The target is a leucine-binding protein domain-containing protein from the Terrabacteria group.

Target sequence: MNAKIFAYSVGPSTPDFIKALGPDANYVFDGSQWTPQVKYKPSFYLSVGEYVKAYKTKYSTTDDPDYHVAESTAACLAFQKAIENAGSLDATKVRDALAGLDVMTFFGQIKFDSRGINTFKPMVVEQIQNGAHYTVFPANVANGKPQYPTPSWSSR

Starting minibinder: LKLKEKIKISRKKFMALYNEVKELLREEYGDDDDDDDDDNNIFNFLAQFEDYLDFFWDVFIDPEFQ

Modelled complex:
Amino acid sequence: MNAKIFAYSVGPSTPDFIKALGPDANYVFDGSQWTPQVKYKPSFYLSVGEYVKAYKTKYSTTDDPDYHVAESTAACLAFQKAIENAGSLDATKVRDALAGLDVMTFFGQIKFDSRGINTFKPMVVEQIQNGAHYTVFPANVANGKPQYPTPSWSSR
Amino acid sequence: LKLKEKIKISRKKFMALYNEVKELLREEYGDDDDDDDDDNNIFNFLAQFEDYLDFFWDVFIDPEFQ
């Protein structure tokens, strides 16, 4: 039996992936915009852990929110912060404040360049270890260390 | 996080402002060239809010939720 490193963009972040593969899910990497284990240090609003708890309480679930849910919340936070920074309910002033944001949130940095593109929030990488998801990169927001190369990869 | 307590805004006025700001962003940053359909674009990012408004409003804006 050979362990392999697999890199995926979506799918491995779900509990169902681990359930389907059992031990074969271990060591699999995937990239994501957000994970419920990521260790951002927000300048306002809830930490990641507090957000995950609020989500589970609201929906009476043991399931973690996915990155789509987290991203939608971050958009709401950004809009709220833009209103606060603008000090105004004028749509043009709020738009300008939103375009000028530079804040850290539980979802990562929200900042846009002159094209309106957020180039300041890299993807995070998770790896399945011992049947659980760990955020392993970038190191400063990780809750675990990457396990690589696997013996199979390094023996080839 | 209690936006309506800080700014005294109703849900109706909040949504009107959101839609107006989203339209302004679409005009400046929305592009018919969809080759780069990613969430990093400010218009696409703000548009995500609409999908989860009720969750966000109920949990973090409405003071009746803890």
């Amino acid at each position: 039996m050979n362990a392999k490193i697999f890199a995926y963009s979506v799918g491995p972040s779900t509990p169902d992936f681990i359930k389907a593969l059992g031990p074969d899910a271990n060591y699999v990497f995937d990239g994501s915009q957000w994970t419920p284990q990521v260790k951002y240090k927000p300048s306002f609003y809830l930490s990641v852990g507090e957000y995950v708890k609020a989500y589970k309480t609201k929906y009476s679930t043991t399931d973690d929110p996915d990155y789509h849910v987290a991203e939608s919340t971050a958009a709401c936070l950004a809009f709220q912060k833009a209103i606060e920074n603008a000090g105004s309910l004028d749509a043009t002033k709020v738009r300008d404040a939103l375009a000028g944001l530079d804040v850290m949130t539980f979802f990562g940095q929200i900042k846009f360049d002159s094209r309106g593109i957020n180039t300041f929030k890299p993807m995070v990488v998770e790896q399945i270890q011992n049947g659980a998801h760990y955020t392993v990169f970038p190191a400063n927001v990780a809750n675990g260390k990457p396990q690589y190369p696997t013996p199979s990869w390094s023996s080839r | 996080l209690k936006l309506k307590e800080k700014i005294k805004i109703s849900r109706k006025k909040f949504m009107a402002l959101y839609n107006e700001v989203k339209e302004l962003l679409r005009e400046e940053y929305g592009d018919d060239d969809d080759d780069d359909d990613d969430d990093n674009n400010i218009f696409n990012f703000l548009a995500q809010f609409e999908d989860y408004l009720d969750f966000f409003w109920d949990v973090f804006i409405d003071p009746e939720f803890q």

Every structure and every effect on binding that follows is predicted by computation, not measured.

## Step 1: L1V, Y29L, N40E, I42F

We begin with four binder mutations, L1V, Y29L, N40E and I42F, and the modelled interface deteriorates sharply. The binder's Y29 rests against target R115 and G116, which leucine only grazes. E40 and F42 keep their backbone hydrogen bonds to the target, but binder D39 loses its bond to target Q33. We can't separate these effects, and the starting design remains our reference, the best so far.

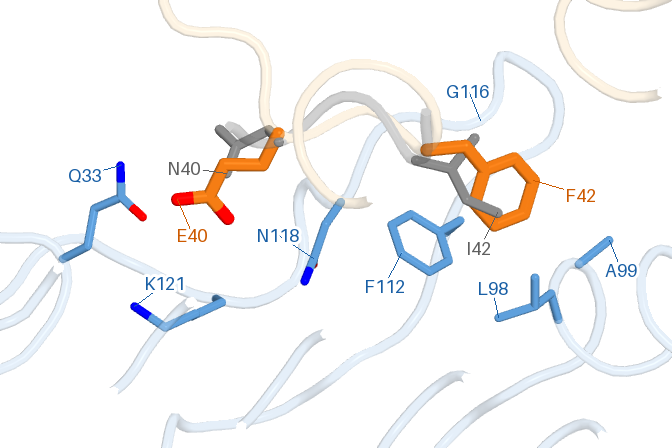
I42F and N40E near target L98, F112, G116 and N118, with old side chains gray, new ones orange and target residues blue. In every panel, a dashed line is a polar contact in that particular model; some don't hold up in repeat predictions, and the text doesn't count them.

## Step 2: L1T

L1T on its own leaves predicted binding about the same. Neither leucine nor threonine makes a lasting contact with the target from this end of the binder, which probably explains the indifference. We keep the reference.

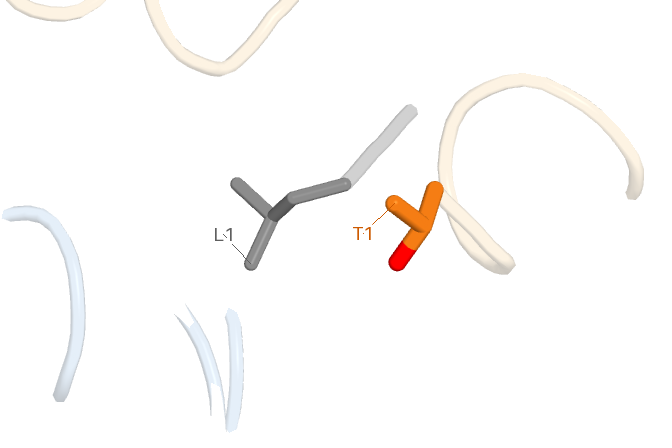
L1T, with the old binder laid onto the new pose and no target residue close enough to draw.

## Step 3: K6R, V21A, Y29Q, L46F

Together, K6R, V21A, Y29Q and L46F make a much poorer predicted binder. In helix 2, alanine at 21 keeps target F79 but no longer reaches A91, V94 or R95. Q29 hardly meets the target, and R6 loses the lysine's salt bridge to target E84. F46 does reach more of the hydrophobic surface, but apparently that can't make up for the losses.

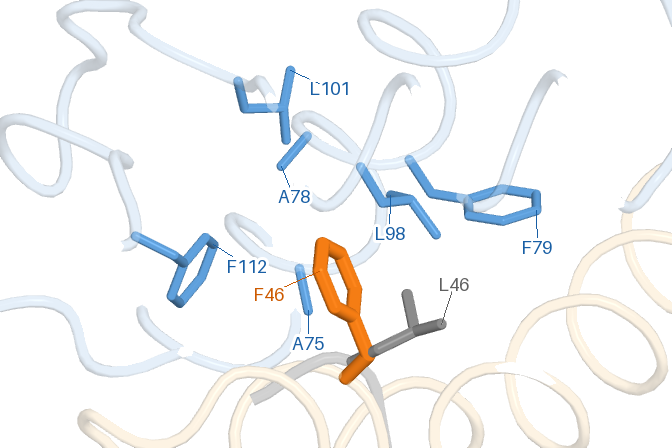
L46F among target A75, A78, F79, L98, L101 and F112.

## Step 4: F14I, D39E, F45Q, F49W

With F14I, D39E, F45Q and F49W, the modelled interaction gets weaker. Look at F45 in the binder's helix 3: its ring lies against target E71, A74, A75, A78, I110 and F112, a mostly nonpolar patch. Glutamine retains only F112. Meanwhile, I14 just brushes target F79 and W49 finds no stable partner, so lost packing at several sites is a likely cause.

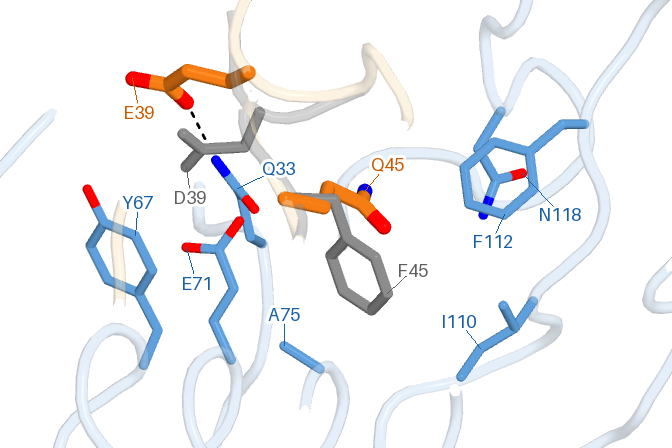
F45Q and D39E with target Q33, E71, A75, I110 and F112.

## Step 5: F60L

F60L, in helix 4, makes no real difference to the modelled interface. The phenylalanine skims target Y45 and Y51, while leucine settles against Y45. That closer contact brings no predicted benefit, so the mutation isn't kept.

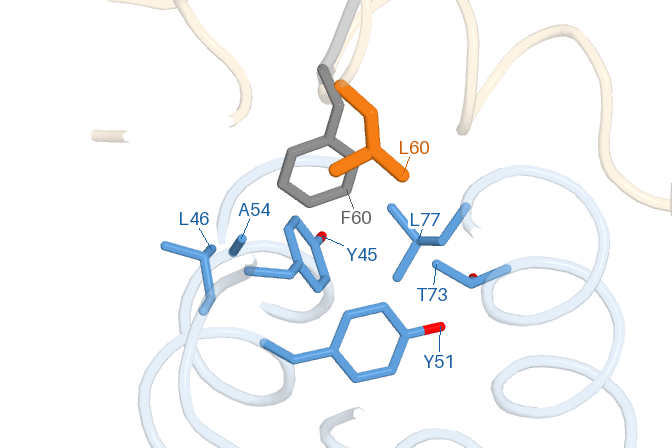
F60L beside target Y45, L46 and Y51.

## Step 6: L1A, E28D, I42D, F45D

The set L1A, E28D, I42D and F45D is predicted to diminish binding greatly. The binder can't be placed reliably, so we have only the old contacts to reason from. I42 and F45 cover hydrophobic target residues, including L98, I110 and F112, where burying a carboxylate should be costly. Shortening E28 might also strain its salt bridge to target R95.

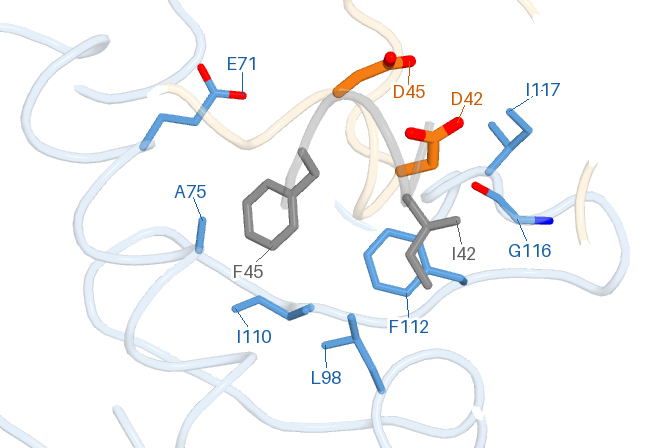
F45D and I42D, with the variant laid onto the earlier pose, near target E71, L98, I110 and F112.

## Step 7: V21F

Now a single mutation, V21F, gives a far poorer predicted binder. Valine nestles among target F79, A91, V94 and R95, and with phenylalanine no trustworthy arrangement emerges. Both side chains are hydrophobic, so the likely trouble is a ring too bulky for the space.

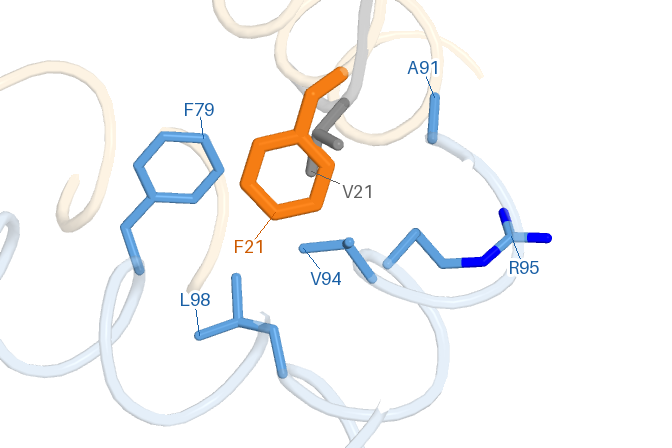
V21F with target F79, A91, V94, R95 and L98.

## Step 8: Y52F

After Y52F, the modelled interaction is essentially unchanged. Either ring on this binder loop leans on target V69 and S72, suggesting that the hydroxyl adds little. Our reference is still the starting design.

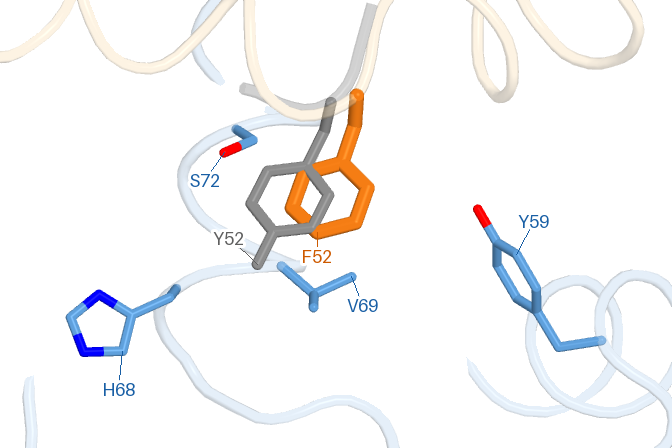
Y52F near target Y59, H68, V69 and S72.

## Step 9: Y18H

Y18H, in helix 2, is predicted to strengthen binding. Histidine sits against target F79 just as tyrosine does, so the local contact doesn't explain it. The gains appear elsewhere: binder Y52 forms a backbone hydrogen bond to target S72, while binder L53 and F55 meet target C76 and A54, respectively. Perhaps the smaller ring lets the binder settle differently. This design becomes the reference.

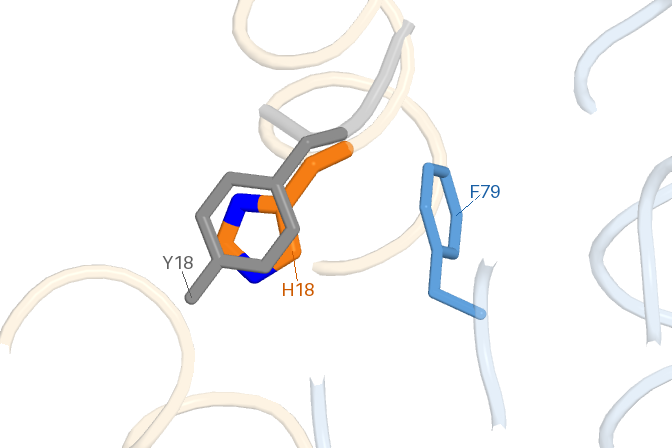
Y18H next to target F79.

## Step 10: L17M, E20Q, F45H, F55I

Add L17M, E20Q, F45H and F55I, and the modelled interface deteriorates severely. There is no dependable pose to inspect. In the reference, L17 lies on target F79, I83, L89 and A91, and F55 spreads across a surface that includes target Y51, Y55 and Y59. Disturbing both while making position 45 more polar may remove too much support.

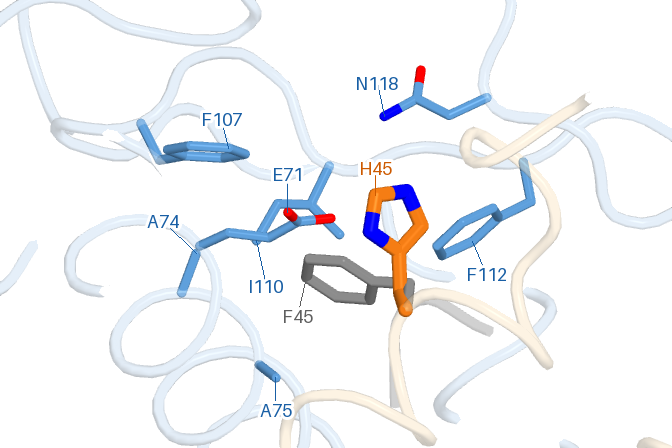
F45H with target E71, A74, A75, I110 and F112.

## Step 11: V21M, Y29D, N40R, V59I

V21M, Y29D, N40R and V59I are predicted to weaken binding substantially. Aspartate at 29 gives up the tyrosine's hold on target R115 and G116. Methionine at 21 trades target A91 for L98, while R40 and I59 preserve the earlier contacts. Positions 21 and 29 are therefore the natural suspects, though neither is isolated here.

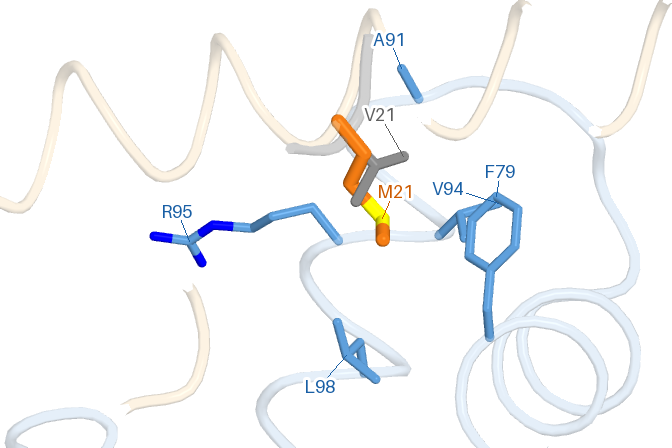
V21M among target F79, A91, V94, R95 and L98.

## Step 12: D51N

D51N alone yields a poorer predicted binder. This loop position only grazes target S72, with or without its negative charge. Nearby, binder L53 loses contact with target C76, so the effect may be indirect, through the way the loop positions helix 4.

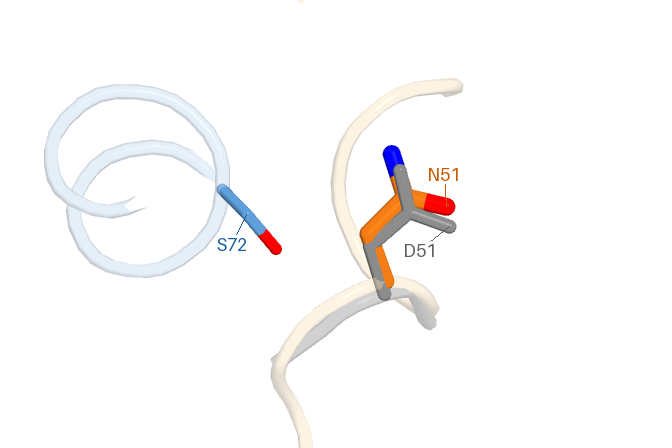
D51N beside target S72.

## Step 13: Q48Y

With Q48Y in helix 3, predicted binding holds about level. Tyrosine preserves the contact with target E71 and the backbone hydrogen bond to S72, and also reaches H68. The added contact seems to be worth little, and the reference keeps its glutamine.

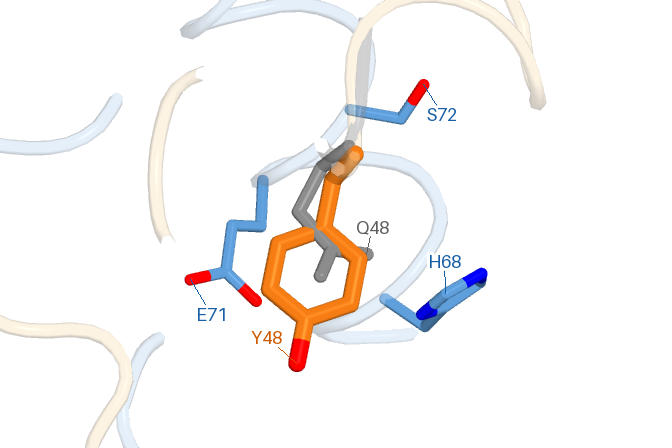
Q48Y with target H68, E71 and S72.

## Step 14: L17Q, E20Y, F55T, F56T

When L17Q, E20Y, F55T and F56T come together, the modelled interaction gets much weaker. Q17 gains a hydrogen bond to the backbone of target L89 but lets go of I83 and A91. In helix 4, T55 keeps only target Y59, and T56 loses target L77. Small or polar side chains seem to be poor substitutes for this much nonpolar packing.

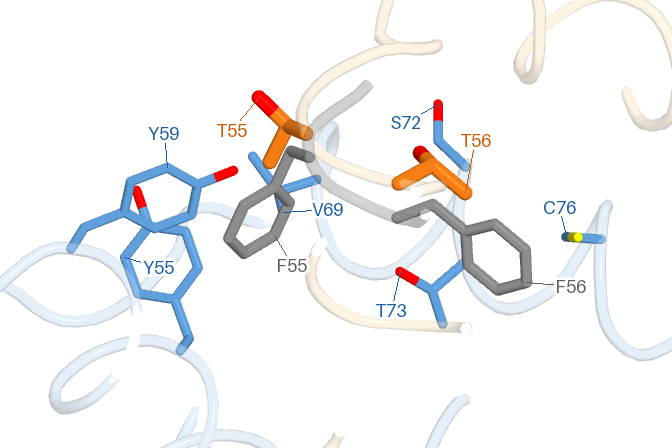
F55T and F56T, with the old binder laid onto the new pose, near target Y55, Y59, S72 and C76.

## Step 15: N41F, I42F, F49L, Y52A

The combination N41F, I42F, F49L and Y52A is about as good a predicted binder as the reference, which stays. F41 adds contacts with target F112 and N118, F42 keeps the isoleucine's partners, and L49 still covers target A75, C76 and F79. A52 loses target V69 and the hydrogen bond to S72, so gains and losses may cancel. Notice that I42F is tolerated here, which argues against blaming it alone for step 1.

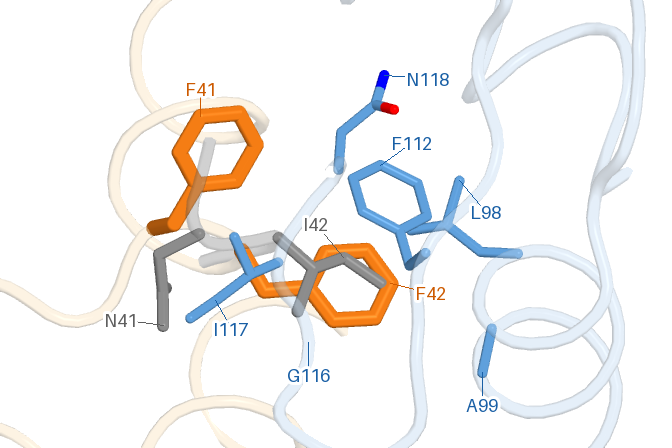
I42F and N41F with target L98, A99, F112, G116, I117 and N118.

## Step 16: Y29Q, F45E, F49L, F55M

Next come Y29Q, F45E, F49L and F55M, and the modelled interface deteriorates steeply. Glutamate at 45 sheds most of the ring's packing and puts a negative charge near target E71, where we'd expect repulsion. Q29 comes away from the target, and M55 covers less of it than phenylalanine. L49 retains its packing and looks the least likely cause.

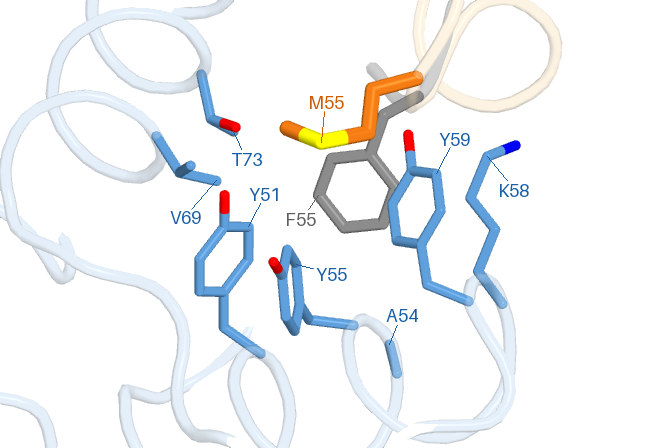
F55M near target Y51, A54, Y55, K58 and Y59.

## Step 17: F14D, L25W, I42H, F55Q

F14D, L25W, I42H and F55Q are predicted to diminish binding drastically. No reliable complex emerges. Three hydrophobic side chains become polar or charged, including F14, which lies against target F79, Q80 and I83 in the reference. Tryptophan at 25 might also crowd target R95. Any of these could contribute.

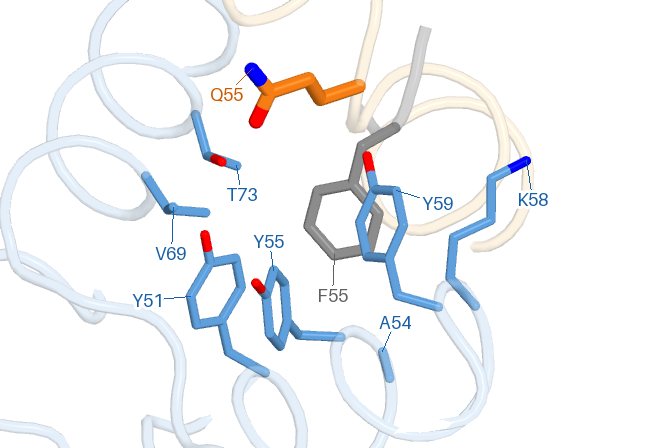
F55Q, with the variant laid onto the earlier pose, near target Y51, Y55, K58 and Y59.

## Step 18: I42L, F55D, D58W, V59M

With I42L, F55D, D58W and V59M, we get a poorer predicted binder. L42 keeps most of the isoleucine's contacts, so helix 4 is the likelier source. There, D55 exchanges broad aromatic packing for a backbone hydrogen bond to target Y59, W58 loses the salt bridge to target K58, and M59 leaves target A54.

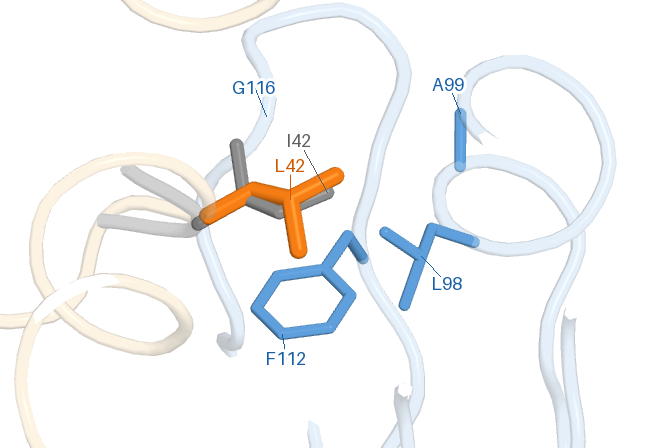
I42L with target L98, A99, F112 and G116.

## Step 19: Q48Y, F49A, F55Y, F60Q

Combine Q48Y, F49A, F55Y and F60Q, and the modelled interface improves, giving us a new reference. The local contacts don't explain why. Y48 keeps the glutamine's partners, A49 loses target F79 and a hydrogen bond to S72, Y55 retains only target K58, and Q60 only target Y45. Farther away, binder L3 gains target I83 and E84, hinting at a shift in overall fit. Q48Y alone is neutral, and we can't credit any single mutation.

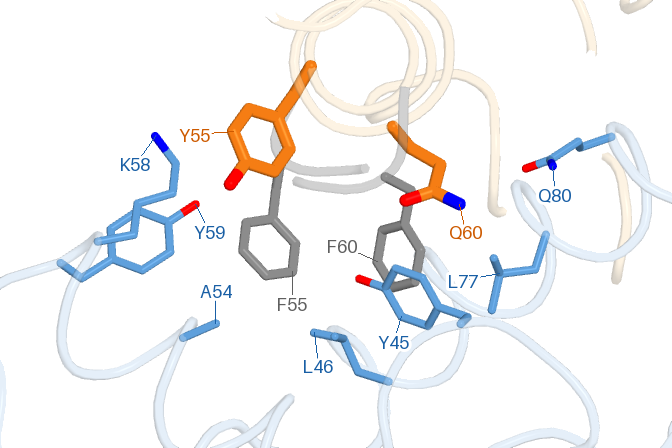
F55Y and F60Q near target Y45, L46, A54, K58, Y59 and L77.

## What the predictions favor

The best design overall carries Y18H, Q48Y, F49A, F55Y and F60Q. It is a better predicted binder than the start, with a confidently modelled interface.

Final sequence: LKLKEKIKISRKKFMALHNEVKELLREEYGDDDDDDDDDNNIFNFLAYAEDYLDYFWDVQIDPEFQ

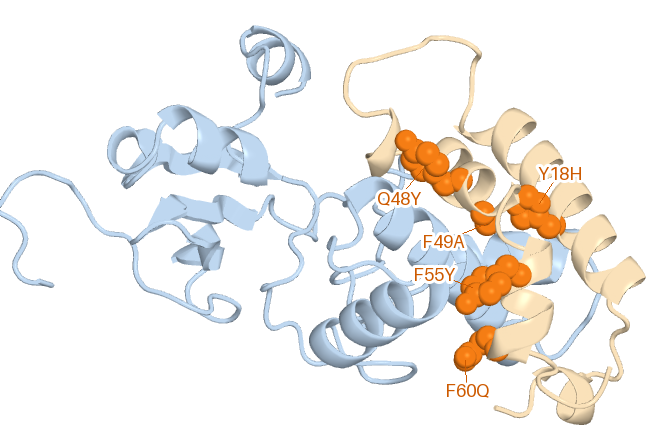
The final complex, with the target pale blue, the binder pale orange and side chains that differ from the start as orange spheres.

So what does this target want? The predictions favor a hydrophobic center. Binder F14 and L17 cover target F79 and I83, while a compact V21 fits against target A91, V94 and R95. Binder F45 occupies the patch around target A75, I110 and F112. Position 42 suits a nonpolar side chain, isoleucine or in one combination phenylalanine, with its backbone bonded to target G116.

Around that center, the predictions favor keeping binder Y29 against target R115 and G116, binder E28 paired with target R95, and D51 in the binder's loop. Histidine is preferred to tyrosine at 18. An aromatic residue at 55 appears favorable, although broad contact there isn't required. Position 49 can be as small as alanine, at least alongside Y48, Y55 and Q60.

They disfavor a bulky ring at 21, and combinations that replace Y29 or put polar or charged side chains at 14, 17, 42 or 45. Most of that evidence comes from grouped mutations, so treat it as a pattern: preserve the nonpolar center, and don't expect an extra contact by itself to boost predicted binding.